# Minibinder design against an HNH endonuclease

The target was an HNH endonuclease, a member of a family of metal-dependent enzymes that cut nucleic acids.

Target sequence: MGKKMSKRRQAIFDKSNGVCWYCGDPLANVRWHEDHFFPIRRNGDGTCMSPELDVEENKVPSCAPCNKLKSSLPLEIFRDYIYNFIDSLNKYTNQYKFAKRYGQLQENRHPVVFWFEKNKKKVVIPGVNDGSENEANDSVESSNPA

The starting design was a 71-residue minibinder: QPPIDLSTEEGQKEFSKIARKILKEAGMPGAPEGHVDKWDVVKVAYDLLNEGIIEIDEKDIPKLAEKIASQ

Predicted complex (target, then binder):
């Protein structure tokens, strides 16, 4: 990379002291993304449906893998997606099945807890959630069919 | 182009074809054998919804994904 980080992009990076908002991996000297914490959506003509969320306050630093995996998923859908990976691996992935069958790994099913939750960080959008428990979360109910 | 309307059976069938193609081309587990995982379909649905390619009530995405994955 031949260019220094802008003040705007640096401010996003510093929200987590230079780690991924979700997994906590260090972001210095790697490609990272400004993720919209509360996802934004576009109309069929490409215009933004939620301009109040397309603000710097809604942007968090994310490593490329977490950014790609979360994409524009609501947080709770993203959490459920990760939580169900073991089920998907058992269903579709022969290498995983045999590794488990022959005792080369052990499954430990735990609640998915993101770095920002472990570190009590919040996304604050003034006039939208004002710091109250990430209330601007537009999550779809996803606890069923689990 | 107008978004694919997933409230209709025609739209759901079109989405299913698109999602299966995307997941096969991405090399997702099970996709070469014609299987798709529900949660992979959920992610494709959200990606396409947020890009304005499909239209669906978000609450219906998990149920549609389950239906597609069970086929």
């Amino acid at each position: 990379m031949g260019k220094k980080m802008s003040k705007r992009r640096q401010a996003i990076f510093d929200k987590s002291n230079g780690v991924c908002w979700y997994c906590g991996d260090p972001l210095a000297n790697v490609r990272w993304h400004e993720d919209h914490f509360f996802p934004i959506r576009r109309n069929g003509d490409g215009t933004c449906m939620s301009p109040e969320l397309d603000v710097e306050e809604n942007k968090v630093p994310s490593c490329a893998p977490c950014n790609k995996l979360k994409s524009s998923l609501p947080l709770e859908i993203f959490r459920d997606y990760i939580y169900n990976f073991i089920d998907s691996l058992n269903k579709y992935t022969n290498q995983y099945k045999f590794a488990k069958r022959y005792g080369q790994l052990q499954e430990n099913r735990h609640p998915v807890v993101f770095w920002f939750e472990k570190n009590k960080k919040k996304v604050v959008i003034p006039g939208v959630n004002d710091g109250s428990e990430n209330e601007a979360n537009d999550s779809v109910e996803s606890s069923n069919p689990a | 182009q107008p978004p694919i309307d997933l409230s209709t059976e025609e739209g759901q069938k079109e989405f299913s074809k698109i999602a299966r193609k995307i997941l096969k081309e991405a090399g997702m587990p099970g996709a070469p054998e014609g299987h798709v995982d529900k949660w992979d379909v959920v992610k494709v649905a959200y990606d396409l919804l947020n890009e304005g390619i499909i239209e669906i009530d978000e609450k219906d995405i998990p149920k549609l994904a389950e239906k597609i994955a069970s086929q």

The site comprised the target's loops around R41 and S72 and a helical surface running from L69 past Y81 to Y92. The binder faced it mainly with its second helix and the preceding loop. All structures and binding outcomes here were computed, not measured. Mutations always refer to the binder, and each mutant was built on and compared with the reference, the best design up to that point.

## Helix 2 and its flanking residues

The first mutant combined W39L and E58N. W39, on helix 2, had packed against the target's D80, Y81 and N84, while E58, on helix 3, had formed a salt bridge with target R41. The predicted outcome for engagement of the target was a large loss. L39 no longer reached D80 and N58 lost the bridge; the contact of binder Y46 with I77 and a hydrogen bond from binder N50 to S72 also disappeared. Either the smaller packing surface or the missing charge could have been responsible.

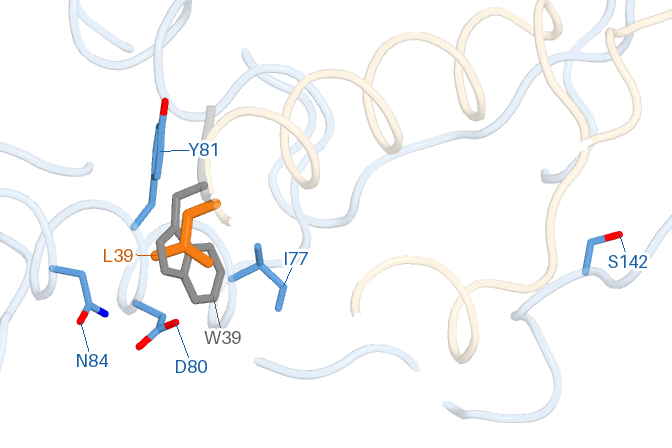
W39L is shown near target D80, Y81 and N84, with the old side chain gray, the new one orange and target residues blue. Only one of the repeated predictions is pictured each time, with dashes for its possible hydrogen bonds; the text counts only contacts that most of the models share.

N50S changed a helix 2 residue that had packed against target R41 and S72, hydrogen-bonded to S72, and paired backbone to backbone with R42. This mutant was predicted to bind more tightly and became the reference. Serine gave up the packing and a bond to the S72 backbone, but kept the R42 pairing and one hydrogen bond to S72. A shorter polar side chain probably fitted more easily between the two target loops.

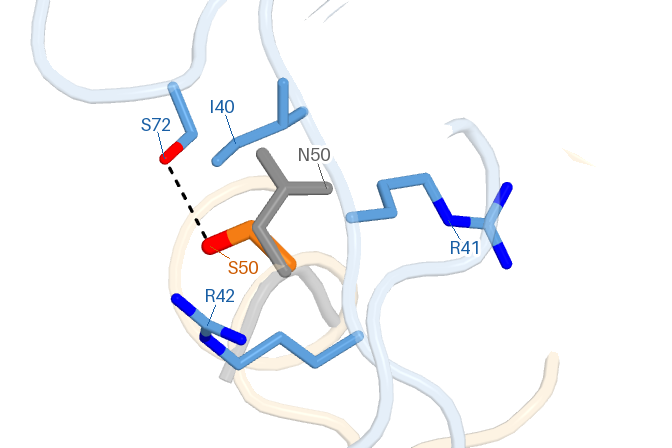
N50S is shown with target I40, R41, R42 and S72.

V36I and D40W came next. V36, in the loop, had only brushed target Y92, and D40, on helix 2, had hydrogen-bonded to target Y81. Relative to the reference, the pair made a much poorer predicted binder. Both new side chains merely grazed those tyrosines, although binder G52 gained a backbone bond to R42. Tryptophan had removed a hydrogen bond without supplying good packing, a plausible cost that could not be separated from the effect of V36I.

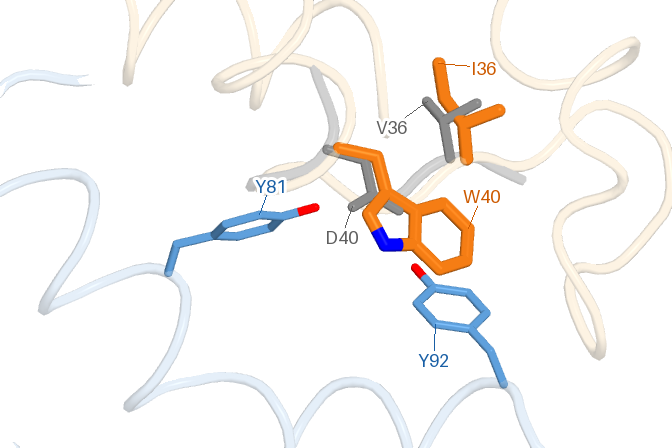
D40W and V36I are shown with target Y81 and Y92.

D40L again replaced the hydrogen-bond partner of Y81, this time alongside L49E, at a helix 2 leucine that had rested against target R41. The result was a large loss in predicted binding. L40 packed on Y81, and E49 kept its contact with R41 while adding a salt bridge. An exposed ion pair often gains little because both charges must shed water, so it may not have offset the loss of the leucine or of the Y81 bond.

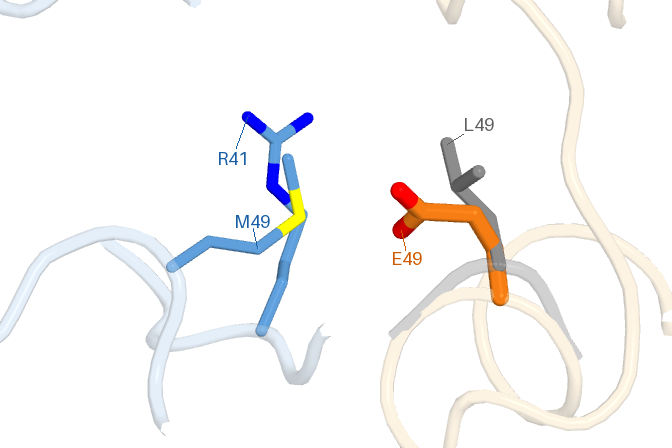
L49E is shown with target R41 and M49.

Another mutant paired Y46F with L49D. On helix 2, Y46 had lain across target L73, P74 and I77, and L49 against R41. It was predicted to bind far less tightly than the reference. F46 retained the ring contacts, while D49 exchanged packing for a salt bridge. Both acidic replacements at position 49 had now appeared in poor mutants, suggesting a preference for nonpolar contact with the arginine's long side chain, though the missing tyrosine hydroxyl could also have mattered.

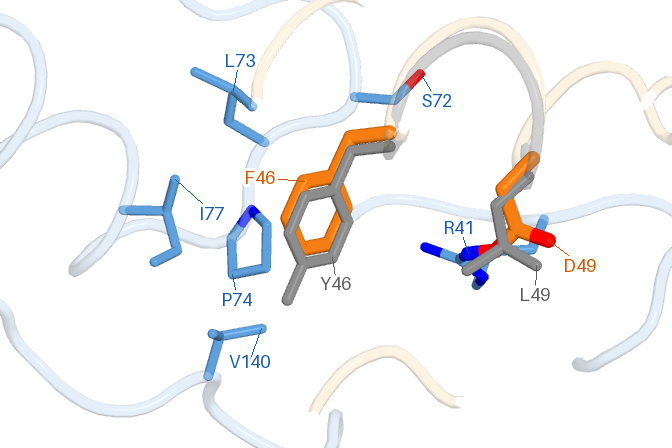
Y46F and L49D are shown with target R41, S72, L73, P74 and I77.

S50V replaced the serine that hydrogen-bonded to target S72 and paired with the R42 backbone. This single mutation made the design a much poorer binder in the prediction. Valine kept the backbone pairing but could only pack against S72. The position apparently needed polarity as well as small size, and a branched side chain may also have crowded the loops.

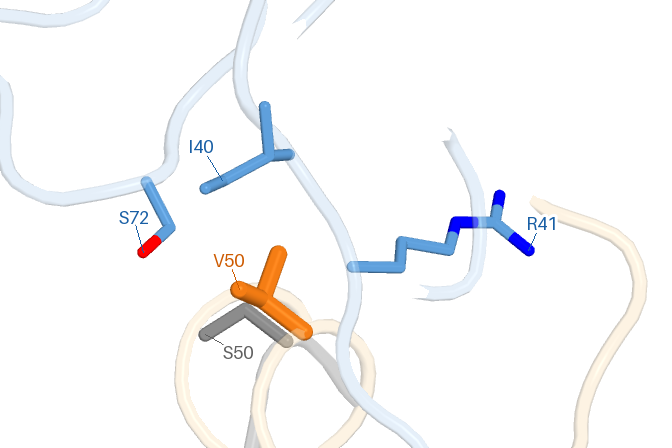
S50V is shown with target I40, R41 and S72.

P29E and K43I were tested together. P29, in the loop, had packed on target Y92, and K43, on helix 2, had stretched along L69, L73 and Y81. Computed engagement fell sharply. E29 found no stable partner and I43 no longer reached L69, although binder H35 picked up contact with Y92. Lysine's long hydrocarbon stem may have covered this nonpolar patch better than the shorter isoleucine, but losing the proline was an equally possible cause.

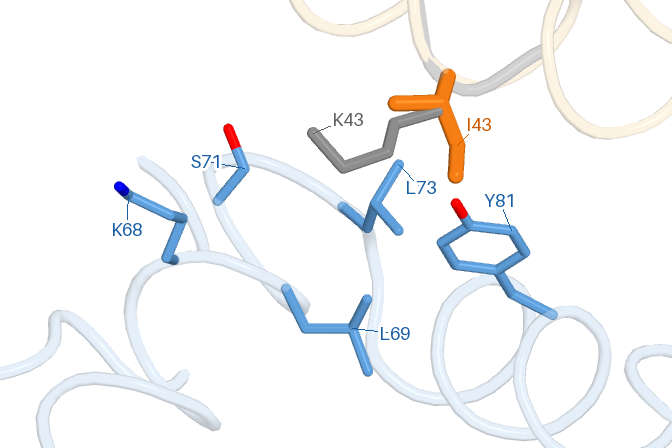
K43I is shown with target K68, L69, S71, L73 and Y81.

D40N and E58K altered two acidic residues, one bonded to target Y81 and the other bridged to R41. The mutant was expected to bind less tightly. N40 preserved the hydrogen bond, whereas K58 scarcely contacted R41, and binder E55 formed a bridge in its place. Putting a positive charge near the arginine seemed the likelier problem, although it was not tested alone.

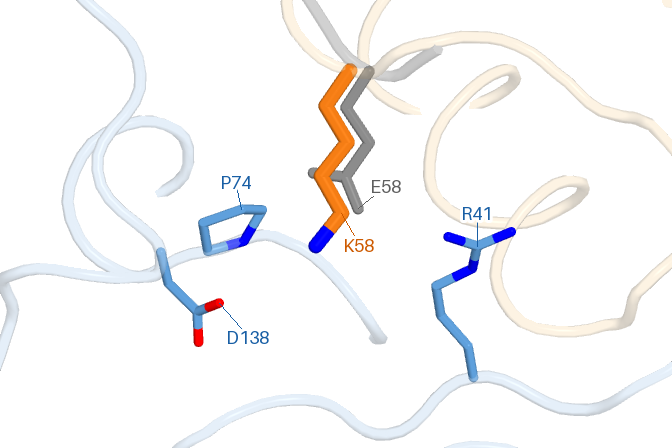
E58K is shown with target R41 and P74.

## The binder's loops and the edges of the site

M28A and G52A changed two loop residues. M28 had made no lasting target contact, and G52 had lightly touched target R42, N43 and G44. Together they made a better predicted binder, which became the reference. Neither alanine added contacts, but elsewhere binder H35 packed on Y92, Y46 formed a backbone hydrogen bond with S72, and E51 bridged to R42, while D37 lost its bond to S88. The benefit was probably indirect, perhaps through loop shape or stiffness, and could not be assigned to either mutation.

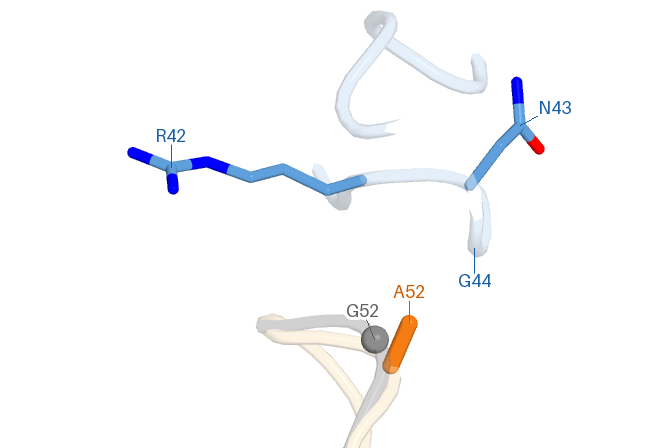
G52A is shown with target R42, N43 and G44.

D40Y, on its own, replaced the aspartate bonded to target Y81. Predicted engagement was essentially unchanged, and the reference kept D40. The tyrosine packed against Y81 and F85, and this aromatic contact apparently compensated for the hydrogen bond. Position 40 therefore needed neither a charge nor a small side chain, so bulk alone was an unlikely explanation for the earlier tryptophan mutant.

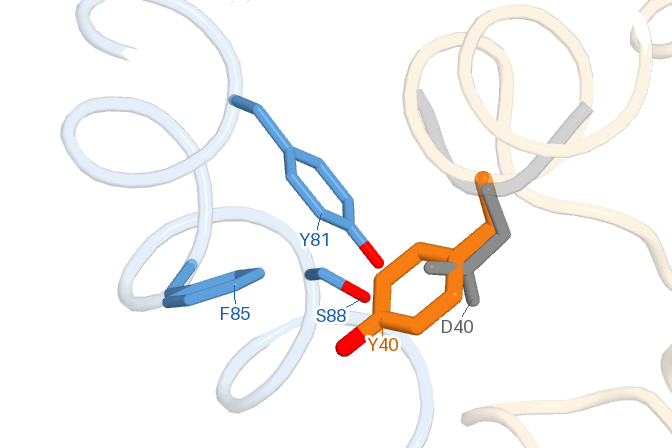
D40Y is shown with target Y81, F85 and S88.

P29S and E51D changed the proline on target Y92 and the glutamate at the end of helix 2 that bridged to R42. This mutant was predicted to bind less tightly. S29 lost steady contact, and D51, one carbon shorter, hardly reached the arginine. Binder A31 and P32 settled onto Y92 and D37 regained its bond to S88, but these gains apparently did not cover the losses.

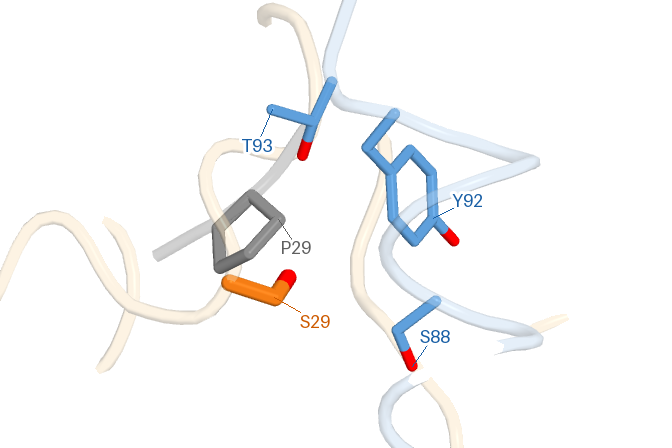
P29S is shown with target S88, Y92 and T93.

S50N restored the original asparagine in place of the serine bonded to target S72, while E51D again shortened the partner of R42. The pair made a poorer predicted binder than the reference. N50 packed on R41 and S72 and kept the backbone pairing, but had no hydrogen bond to S72, and D51 lost steady contact. This fitted the earlier preference for serine and left the separate cost of E51D uncertain.

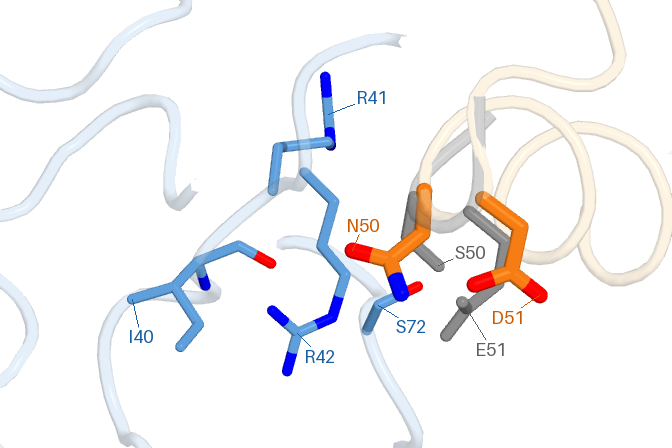
S50N and E51D are shown with target I40, R41, R42 and S72.

P32K changed a loop residue with no stable target contact, and V42I a helix 2 residue that grazed target I77. The predicted outcome was an improvement, and this mutant became the reference. K32 still had no partner and I42 still only grazed I77, so the contacts did not explain the gain. A change in the binder's own packing or loop conformation was possible.

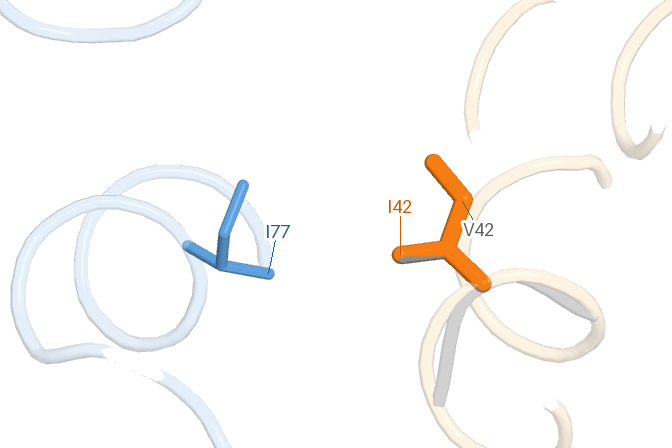
V42I is shown with target I77.

## Aromatic contacts around target Y92 and P74

H35N replaced a loop histidine that had packed on target Y92. The mutant was predicted to bind about as tightly as the reference, which kept H35. Asparagine made only slight contact with Y92, suggesting that the histidine's packing contributed little.

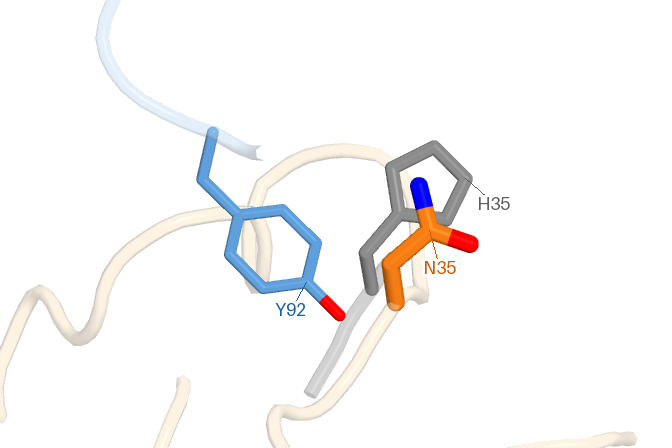
H35N is shown with target Y92.

H35V changed the same histidine, together with Y46L. Y46 had covered target L73, P74 and I77 and made a backbone hydrogen bond with S72. Relative to the reference, this was a much poorer binder in the model. V35 still packed on Y92, but L46 lost both P74 and the S72 bond. Since position 35 had tolerated asparagine, Y46L was the likelier cause, with leucine probably too short to span the patch.

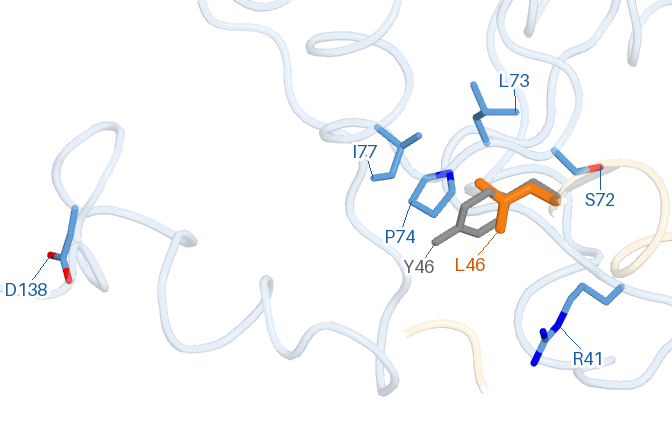
Y46L is shown with target S72, L73, P74 and I77.

P29Y put an aromatic side chain in place of the loop proline resting on target Y92. The result was a loss in predicted engagement. Y29 packed on L89 instead. All three replacements at this position had lost the Y92 contact, suggesting that proline's compact ring, or its restraint of the loop, suited the site.

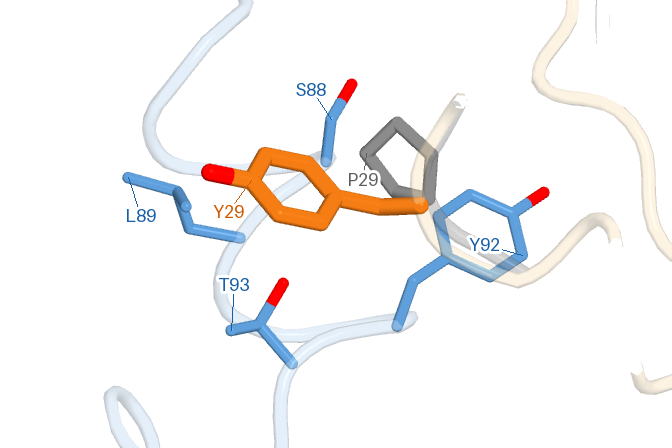
P29Y is shown with target S88, L89, Y92 and T93.

## The resulting design

The best design carried M28A, P32K, V42I, N50S and G52A. It was predicted to bind far better than the start, with a confidently modelled interface.

Final sequence: QPPIDLSTEEGQKEFSKIARKILKEAGAPGAKEGHVDKWDVIKVAYDLLSEAIIEIDEKDIPKLAEKIASQ

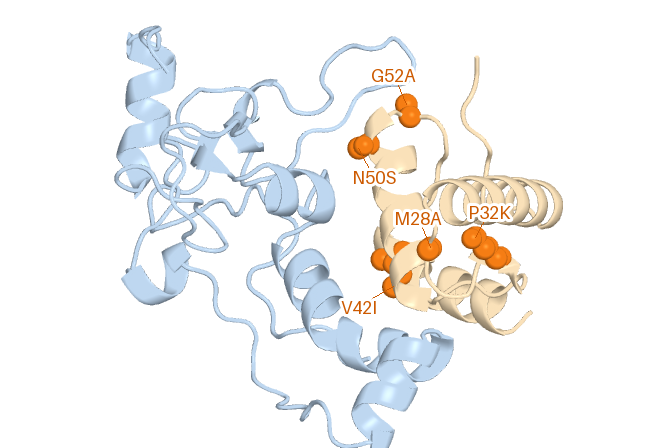
The final complex is shown with the target pale blue, the binder pale orange and the side chains that differ from the start as orange spheres.

## What the target favored

The predictions favored a broad packing surface on binder helix 2: tryptophan at 39 against target D80, Y81 and N84, lysine at 43 along L69, L73 and Y81, and tyrosine at 46 over L73, P74 and I77. Smaller replacements fared badly, though always in double mutants. Binder D47 hydrogen-bonded to target S71 and was never varied.

Near the target's arginine loop, the clearest preference was for a small polar serine at binder position 50, over asparagine and especially valine. Leucine at 49 and glutamates at 51 and 58, facing target R42 and R41 respectively, also appeared worth keeping. Proline was preferred at 29, against target Y92, while position 35 accepted histidine or asparagine and position 40 accepted aspartate or tyrosine.

On this evidence, the changes to avoid were nonpolar residues at 50, replacement of P29 and, less certainly, acids at 49, a shorter acid at 51 and removal or reversal of the charge at 58. Two of the predicted gains came from paired mutations at residues with little or no target contact, so the margins of the interface also merited exploration.